The binder covers a long strip of helical surface on a TMhelix containing protein from Planctomycetota. Leucine, methionine, valine and isoleucine side chains run along this strip, interrupted by a short polar stretch and flanked by glutamates and lysines. The binder, a 93-residue minibinder, lays two helices against it.

Target sequence: MNGYWKTMLTFLAAAVMLVGWGMTWANQSARICANQSEIGTLKEKMASVADQTSESEKAIVRMETKIEYIIKGVDEIKAQVKTK

Starting binder sequence: SNEEKQIVLAKAEITIENGKQALRDVAHIRRLARKIRRLLAKAKKESKKEDEKLVAEAEATLAEVKKLDAEINGKLGRVEKAAAQVQKESNAL

Predicted structure:
Amino acid sequence: MNGYWKTMLTFLAAAVMLVGWGMTWANQSARICANQSEIGTLKEKMASVADQTSESEKAIVRMETKIEYIIKGVDEIKAQVKTK
Amino acid sequence: SNEEKQIVLAKAEITIENGKQALRDVAHIRRLARKIRRLLAKAKKESKKEDEKLVAEAEATLAEVKKLDAEINGKLGRVEKAAAQVQKESNAL
């Protein structure tokens, strides 16, 4: 009877420890998986921001050229009108 | 008439000034684009938590760039239309 209780308590303690280690391992694995997904999402955001910035820079170069041409053309018209 | 000449000159000055303002907006966008690049370069070198902050700031700056792009495109359209009107009125003189 005393040996039986000691064996039961030992078995119960081992089961609690195995559940605790299993829960710790599962929690650690979930944290690693969430971190990997979060890092992947951040890299995608960085790439998207870089691409959109590049597209914007290309667009403003084209707009800048047009604006400068228009300003020059209007300034020439202004000079012609003044001399008439 | 002299009145028509002065009107054309005034419209030309406004058109030029609006065009120069649009060029200042272009310069502003270039500065923001450089800021975005610095934030992204720093984010590659920092810890995950700092990376999230830097990327969020870069995203906010990009949103500002997109807003300015739309505003400049609208200003360009108005400047083109005003310049065409100035040309038309100048030819009538």

Every structure here is a prediction, and every effect on binding is judged from a computed assessment of the interface rather than measured. Each step makes one mutation in the current lead, which is initially the starting binder.

Step 1 is Arg37Lys, in the binder's first helix, and predicted binding is unchanged. Lysine keeps the salt bridge that arginine makes with target Glu57, so either positive side chain seems to serve. The starting binder remains the current lead.

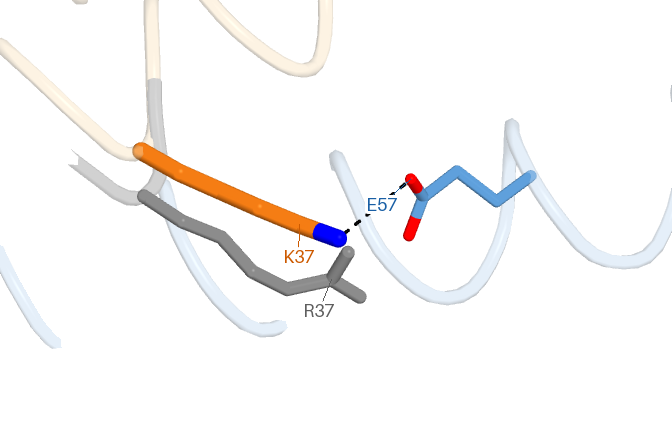
Arg37Lys beside target Glu57, with the old side chain in gray, the new one in orange and the target in blue. Here and below, any dashes link polar atoms that lie close in one sampled model; some don't hold up in repeat predictions, and the text doesn't count them.

With Val8Tyr in step 2, computed binding goes down sharply. This first-helix valine only grazes target Val81, whereas tyrosine presses against both Ile77 and Val81. Binder Lys5 also loses contact with target Lys82, suggesting that the ring disturbs the fit at this end. Valine stays.

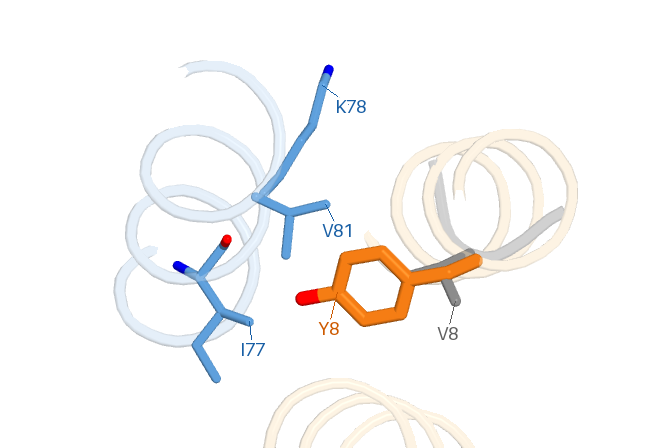
Val8Tyr with target Ile77, Lys78 and Val81.

Step 3, Gly19Met in the first helix, ranks far lower. Glycine scarcely reaches target Ile67 and Ile71, while methionine lies against both, and against Ile70. The hydrophobic match looks reasonable, but contacts shift elsewhere, and binder Leu23 parts from target Glu68. The helices may sit too close here for a long side chain, and the mutation is dropped.

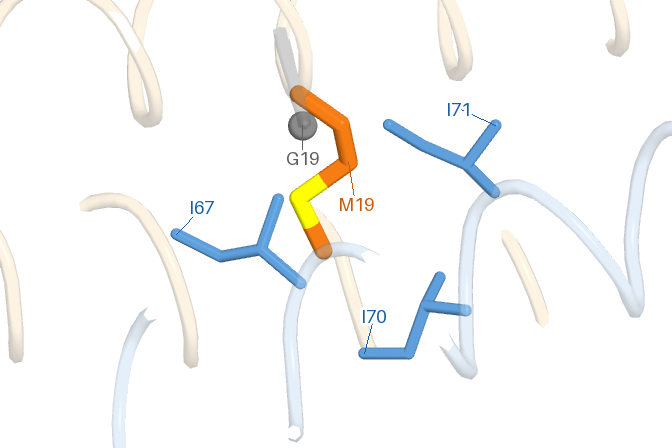
Gly19Met with target Ile67, Ile70 and Ile71.

Step 4 places Lys48Met in the second helix, and predicted binding is reduced. Lysine forms a salt bridge with target Glu38 and a hydrogen bond with target Asn35; methionine trades these for contact with target Ile39. The distant salt bridge from binder Glu13 to target Lys78 also disappears. Which change matters is unclear, and lysine is retained.

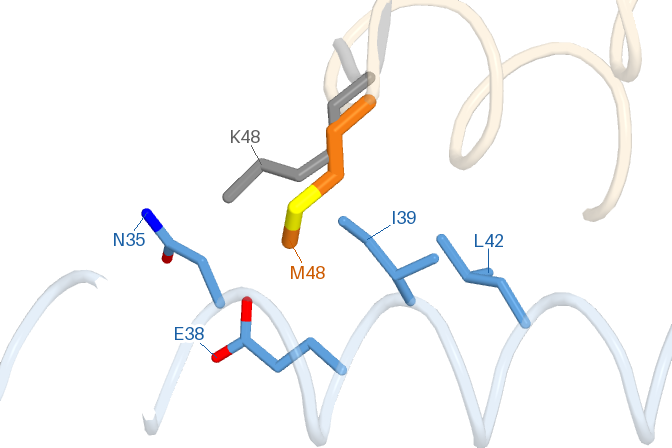
Lys48Met with target Asn35, Glu38, Ile39 and Leu42.

Ala83Ile, in step 5, is strongly disfavored by the calculation. This second-helix alanine sits just within reach of target Ile70 and Val74, and isoleucine engages both. However, hydrogen bonds to target Asn35 and Ser56 are lost far away, as though the branched side chain levers the binder out of position. Alanine stays.

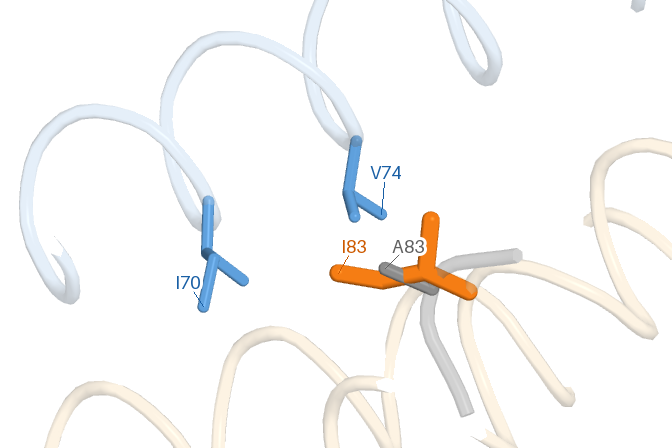
Ala83Ile with target Ile70 and Val74.

In step 6, Ile72Met ranks level with the current lead. Either hydrophobic side chain reaches from the second helix to target Met63, and methionine's flexibility brings no evident advantage. It is not carried forward.

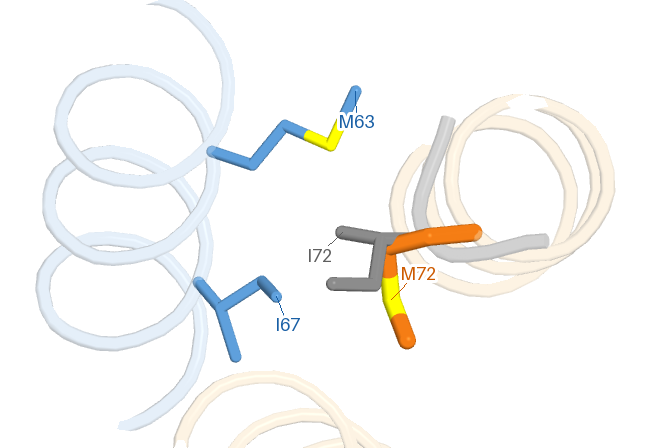
Ile72Met with target Met63 and Ile67.

Step 7 makes Thr15Tyr, which is far inferior by the score and is discarded. Threonine, in the first helix, rests on target Val74. The variant cannot be placed reliably on the target, so crowding by the large ring is plausible, but there are no contacts to confirm it.

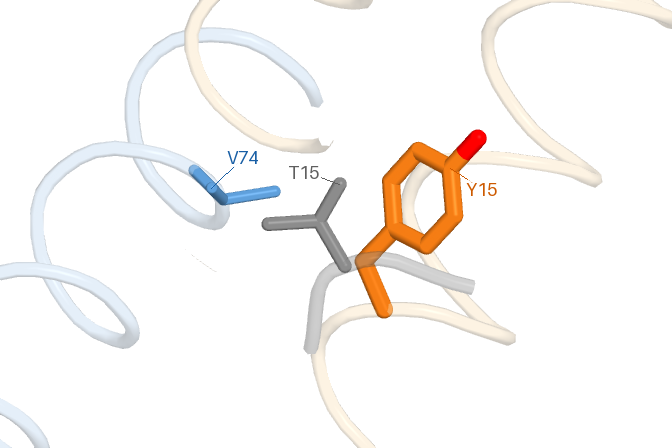
Thr15Tyr with target Val74.

After Leu23Arg in step 8, computed binding holds steady. This first-helix leucine nestles among target Glu64, Ile67, Glu68 and Ile71. Arginine replaces that packing with a salt bridge to Glu68, and another forms between binder Glu80 and target Lys66. The charge pairs may roughly repay the lost packing, and the current lead keeps leucine.

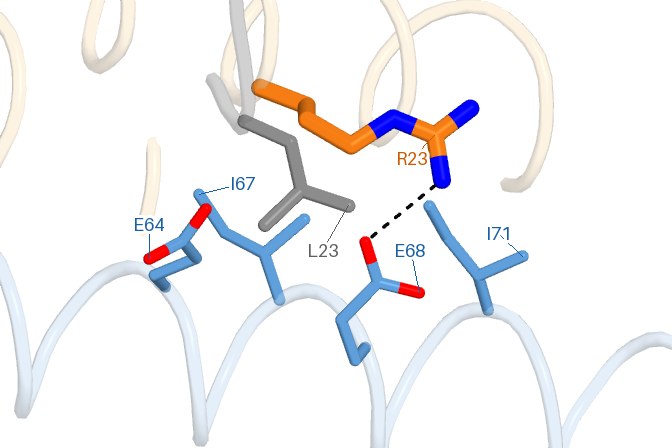
Leu23Arg with target Glu64, Ile67, Glu68 and Ile71.

Step 9 is Ala33Gln, in the first helix, and predicted binding is improved. Alanine contacts only target Glu57. Glutamine keeps that contact, extends to target Thr53 and hydrogen bonds to target Ser56, while binder Arg37 also settles against Thr53. A longer side chain ending in an amide appears to suit this polar stretch, where hydroxyl groups offer it partners. The variant becomes the current lead.

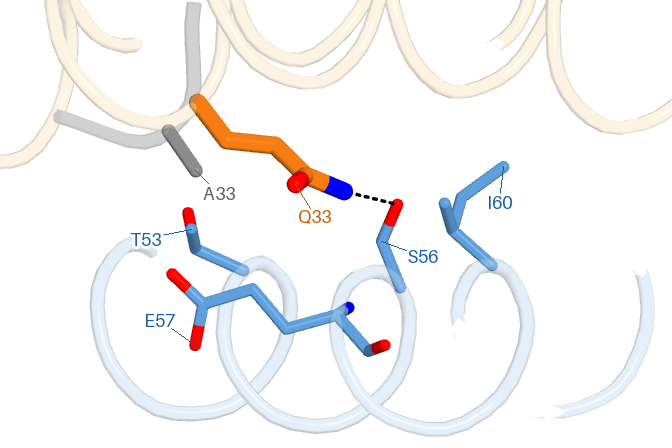
Ala33Gln with target Thr53, Ser56, Glu57 and Ile60.

In step 10, Ile72Leu ranks higher. Leucine lies on target Met63 just as isoleucine does, and binder Val26 and Arg30 gain contact with target Ile60. Since methionine made no difference here in the earlier background, leucine's particular shape may matter more than hydrophobicity alone, perhaps by letting the neighboring helix seat better. Leu72 joins Gln33 in the current lead.

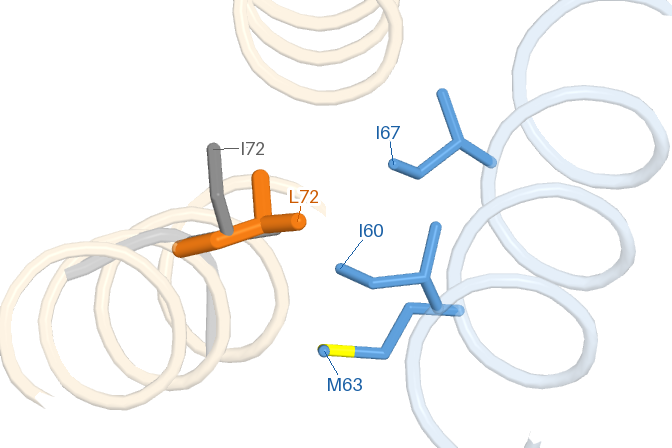
Ile72Leu with target Ile60, Met63 and Ile67.

Step 11 tries Gly19Val, and computed binding goes down. Valine makes fuller contact than glycine with target Ile67 and Ile71, but binder Thr15, Ile16 and Leu23 lose their respective contacts with target Val74, Asp75 and Glu68. Together with the methionine result, this suggests that glycine permits a close approach on which its neighbors depend. Glycine is kept.

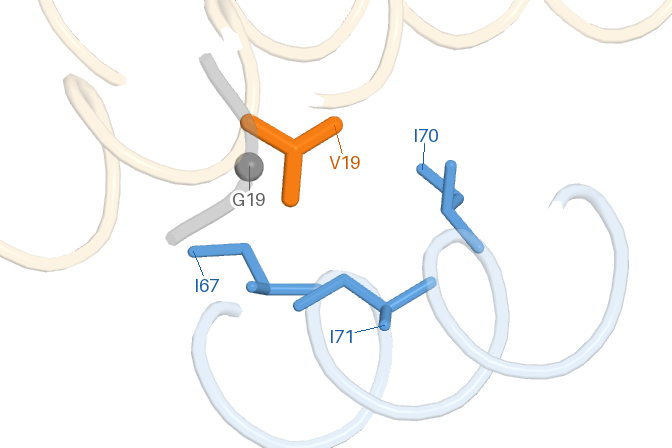
Gly19Val with target Ile67, Ile70 and Ile71.

With Val26Arg in step 12, predicted binding is greatly reduced. This first-helix valine touches target Ile60 and Glu64. Arginine forms a salt bridge with Glu64 but leaves Ile60, and nearby binder residues lose contacts with target Ile60, Ile67 and Ile71. The charge pair apparently cannot make up for this loss of hydrophobic packing, so valine stays.

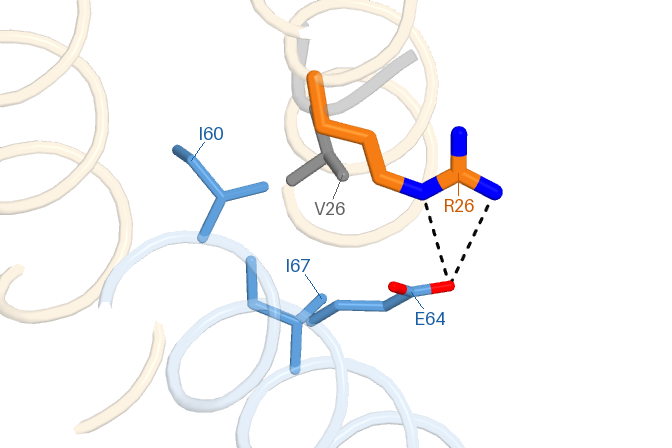
Val26Arg with target Ile60, Glu64 and Ile67.

Asp51Gly, in step 13, is favored by the calculation. This second-helix position hardly meets target Leu42 with either residue, and the only gain is a remote contact between binder Leu23 and target Glu64. The contacts do not explain the result. Gly51 is carried into the current lead.

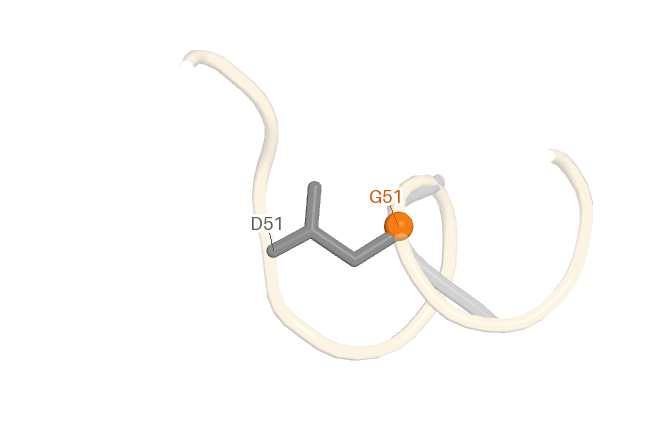
Asp51Gly, with the old binder laid onto the new pose and no target residue close enough to draw.

Step 14, Asp69Ala in the second helix, ranks about the same. Aspartate's hydrogen bond to target Ser56 goes, and alanine only brushes target Ile60 and Met63. That bond seems dispensable, possibly because binder Gln33 also reaches Ser56. The current lead stands.

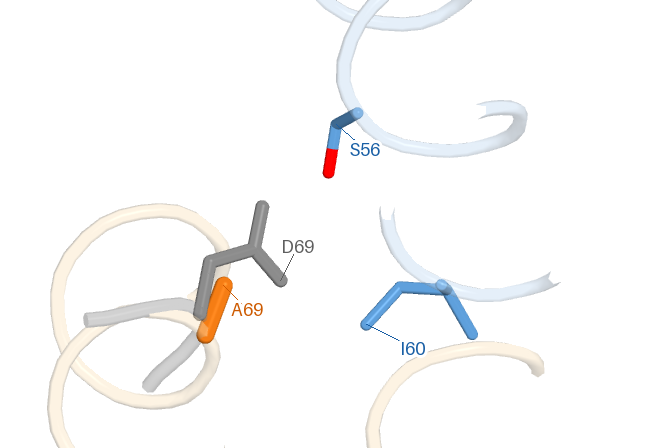
Asp69Ala with target Ser56 and Ile60.

Step 15 makes Lys48Glu, and predicted binding is unchanged. The salt bridge to target Glu38 gives way to a close approach of like charges, with no evident penalty. The bridge therefore seems to contribute little, and its loss alone is a poor explanation for the methionine result in step 4. The mutation is not adopted.

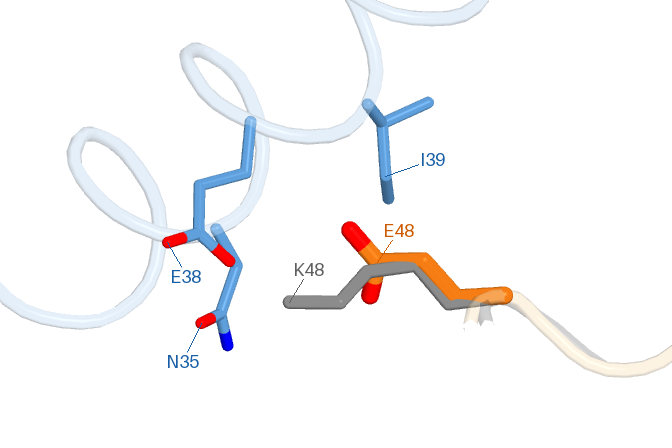
Lys48Glu with target Asn35, Glu38 and Ile39.

Lys66Gln, in step 16, is neither favored nor disfavored. Both side chains hydrogen bond from the second helix to target Gln52, a neutral partner that appears not to need a positive charge. Lysine remains.

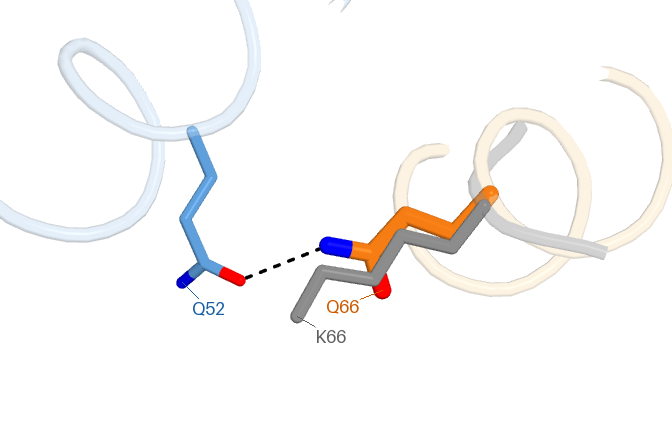
Lys66Gln with target Gln52.

Step 17 repeats Arg37Lys on the current lead, and computed binding again stays level. Lysine preserves the salt bridge to target Glu57 but gives up arginine's contact with target Thr53, apparently at little cost. Arginine is retained.

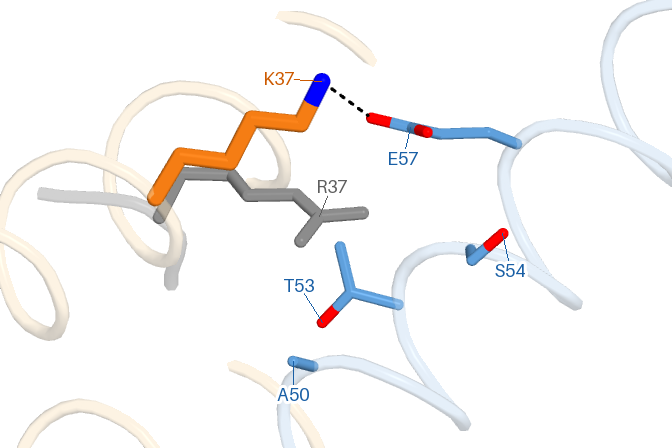
Arg37Lys with target Ala50, Thr53, Ser54 and Glu57.

The best design of the series carries Ala33Gln, Asp51Gly and Ile72Leu. It ranks far higher than the starting binder, and its interface is predicted with confidence.

Final binder sequence: SNEEKQIVLAKAEITIENGKQALRDVAHIRRLQRKIRRLLAKAKKESKKEGEKLVAEAEATLAEVKKLDAELNGKLGRVEKAAAQVQKESNAL

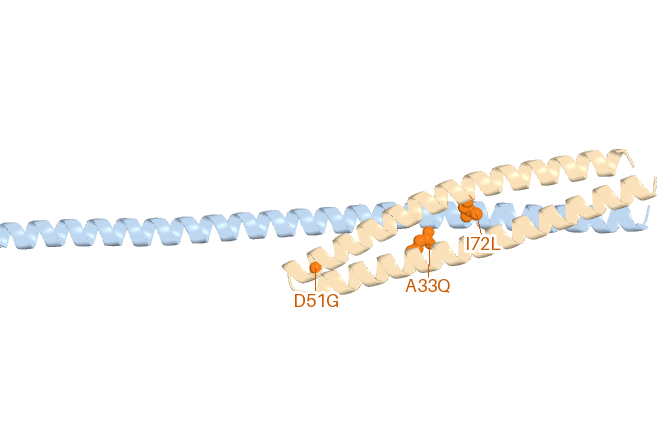
The whole final complex, with the target in pale blue, the binder in pale orange and the side chains that differ from the start as orange spheres.

Against this target, the predictions favor a binder that follows the hydrophobic strip closely with aliphatic side chains. At the center, binder Val26 covers target Ile60, and leucine is the best residue tried at binder position 72, opposite target Met63. Binder Leu9, Ile16, Leu40, Val55, Leu62 and Leu76 extend the modelled packing in both directions, although no step tests them.

At the polar stretch around target Thr53, Ser56 and Glu57, the predictions prefer glutamine to alanine at binder position 33, and accept either arginine or lysine at 37. They also prefer glycine to aspartate at 51, for no clear structural reason. Other binder positions are tolerant: 23 takes leucine or arginine, 66 lysine or glutamine, 69 aspartate or alanine, and 48 either lysine or glutamate, though methionine there ranks lower.

What the predictions chiefly disfavor is added bulk facing the target from Ile67 to Val81. Binder Val8, Thr15, Gly19 and Ala83 each outrank every larger replacement tried, even when the replacement makes more contact locally. Arginine at binder position 26 is also disfavored despite its salt bridge, so a new contact is best judged alongside the packing that it displaces.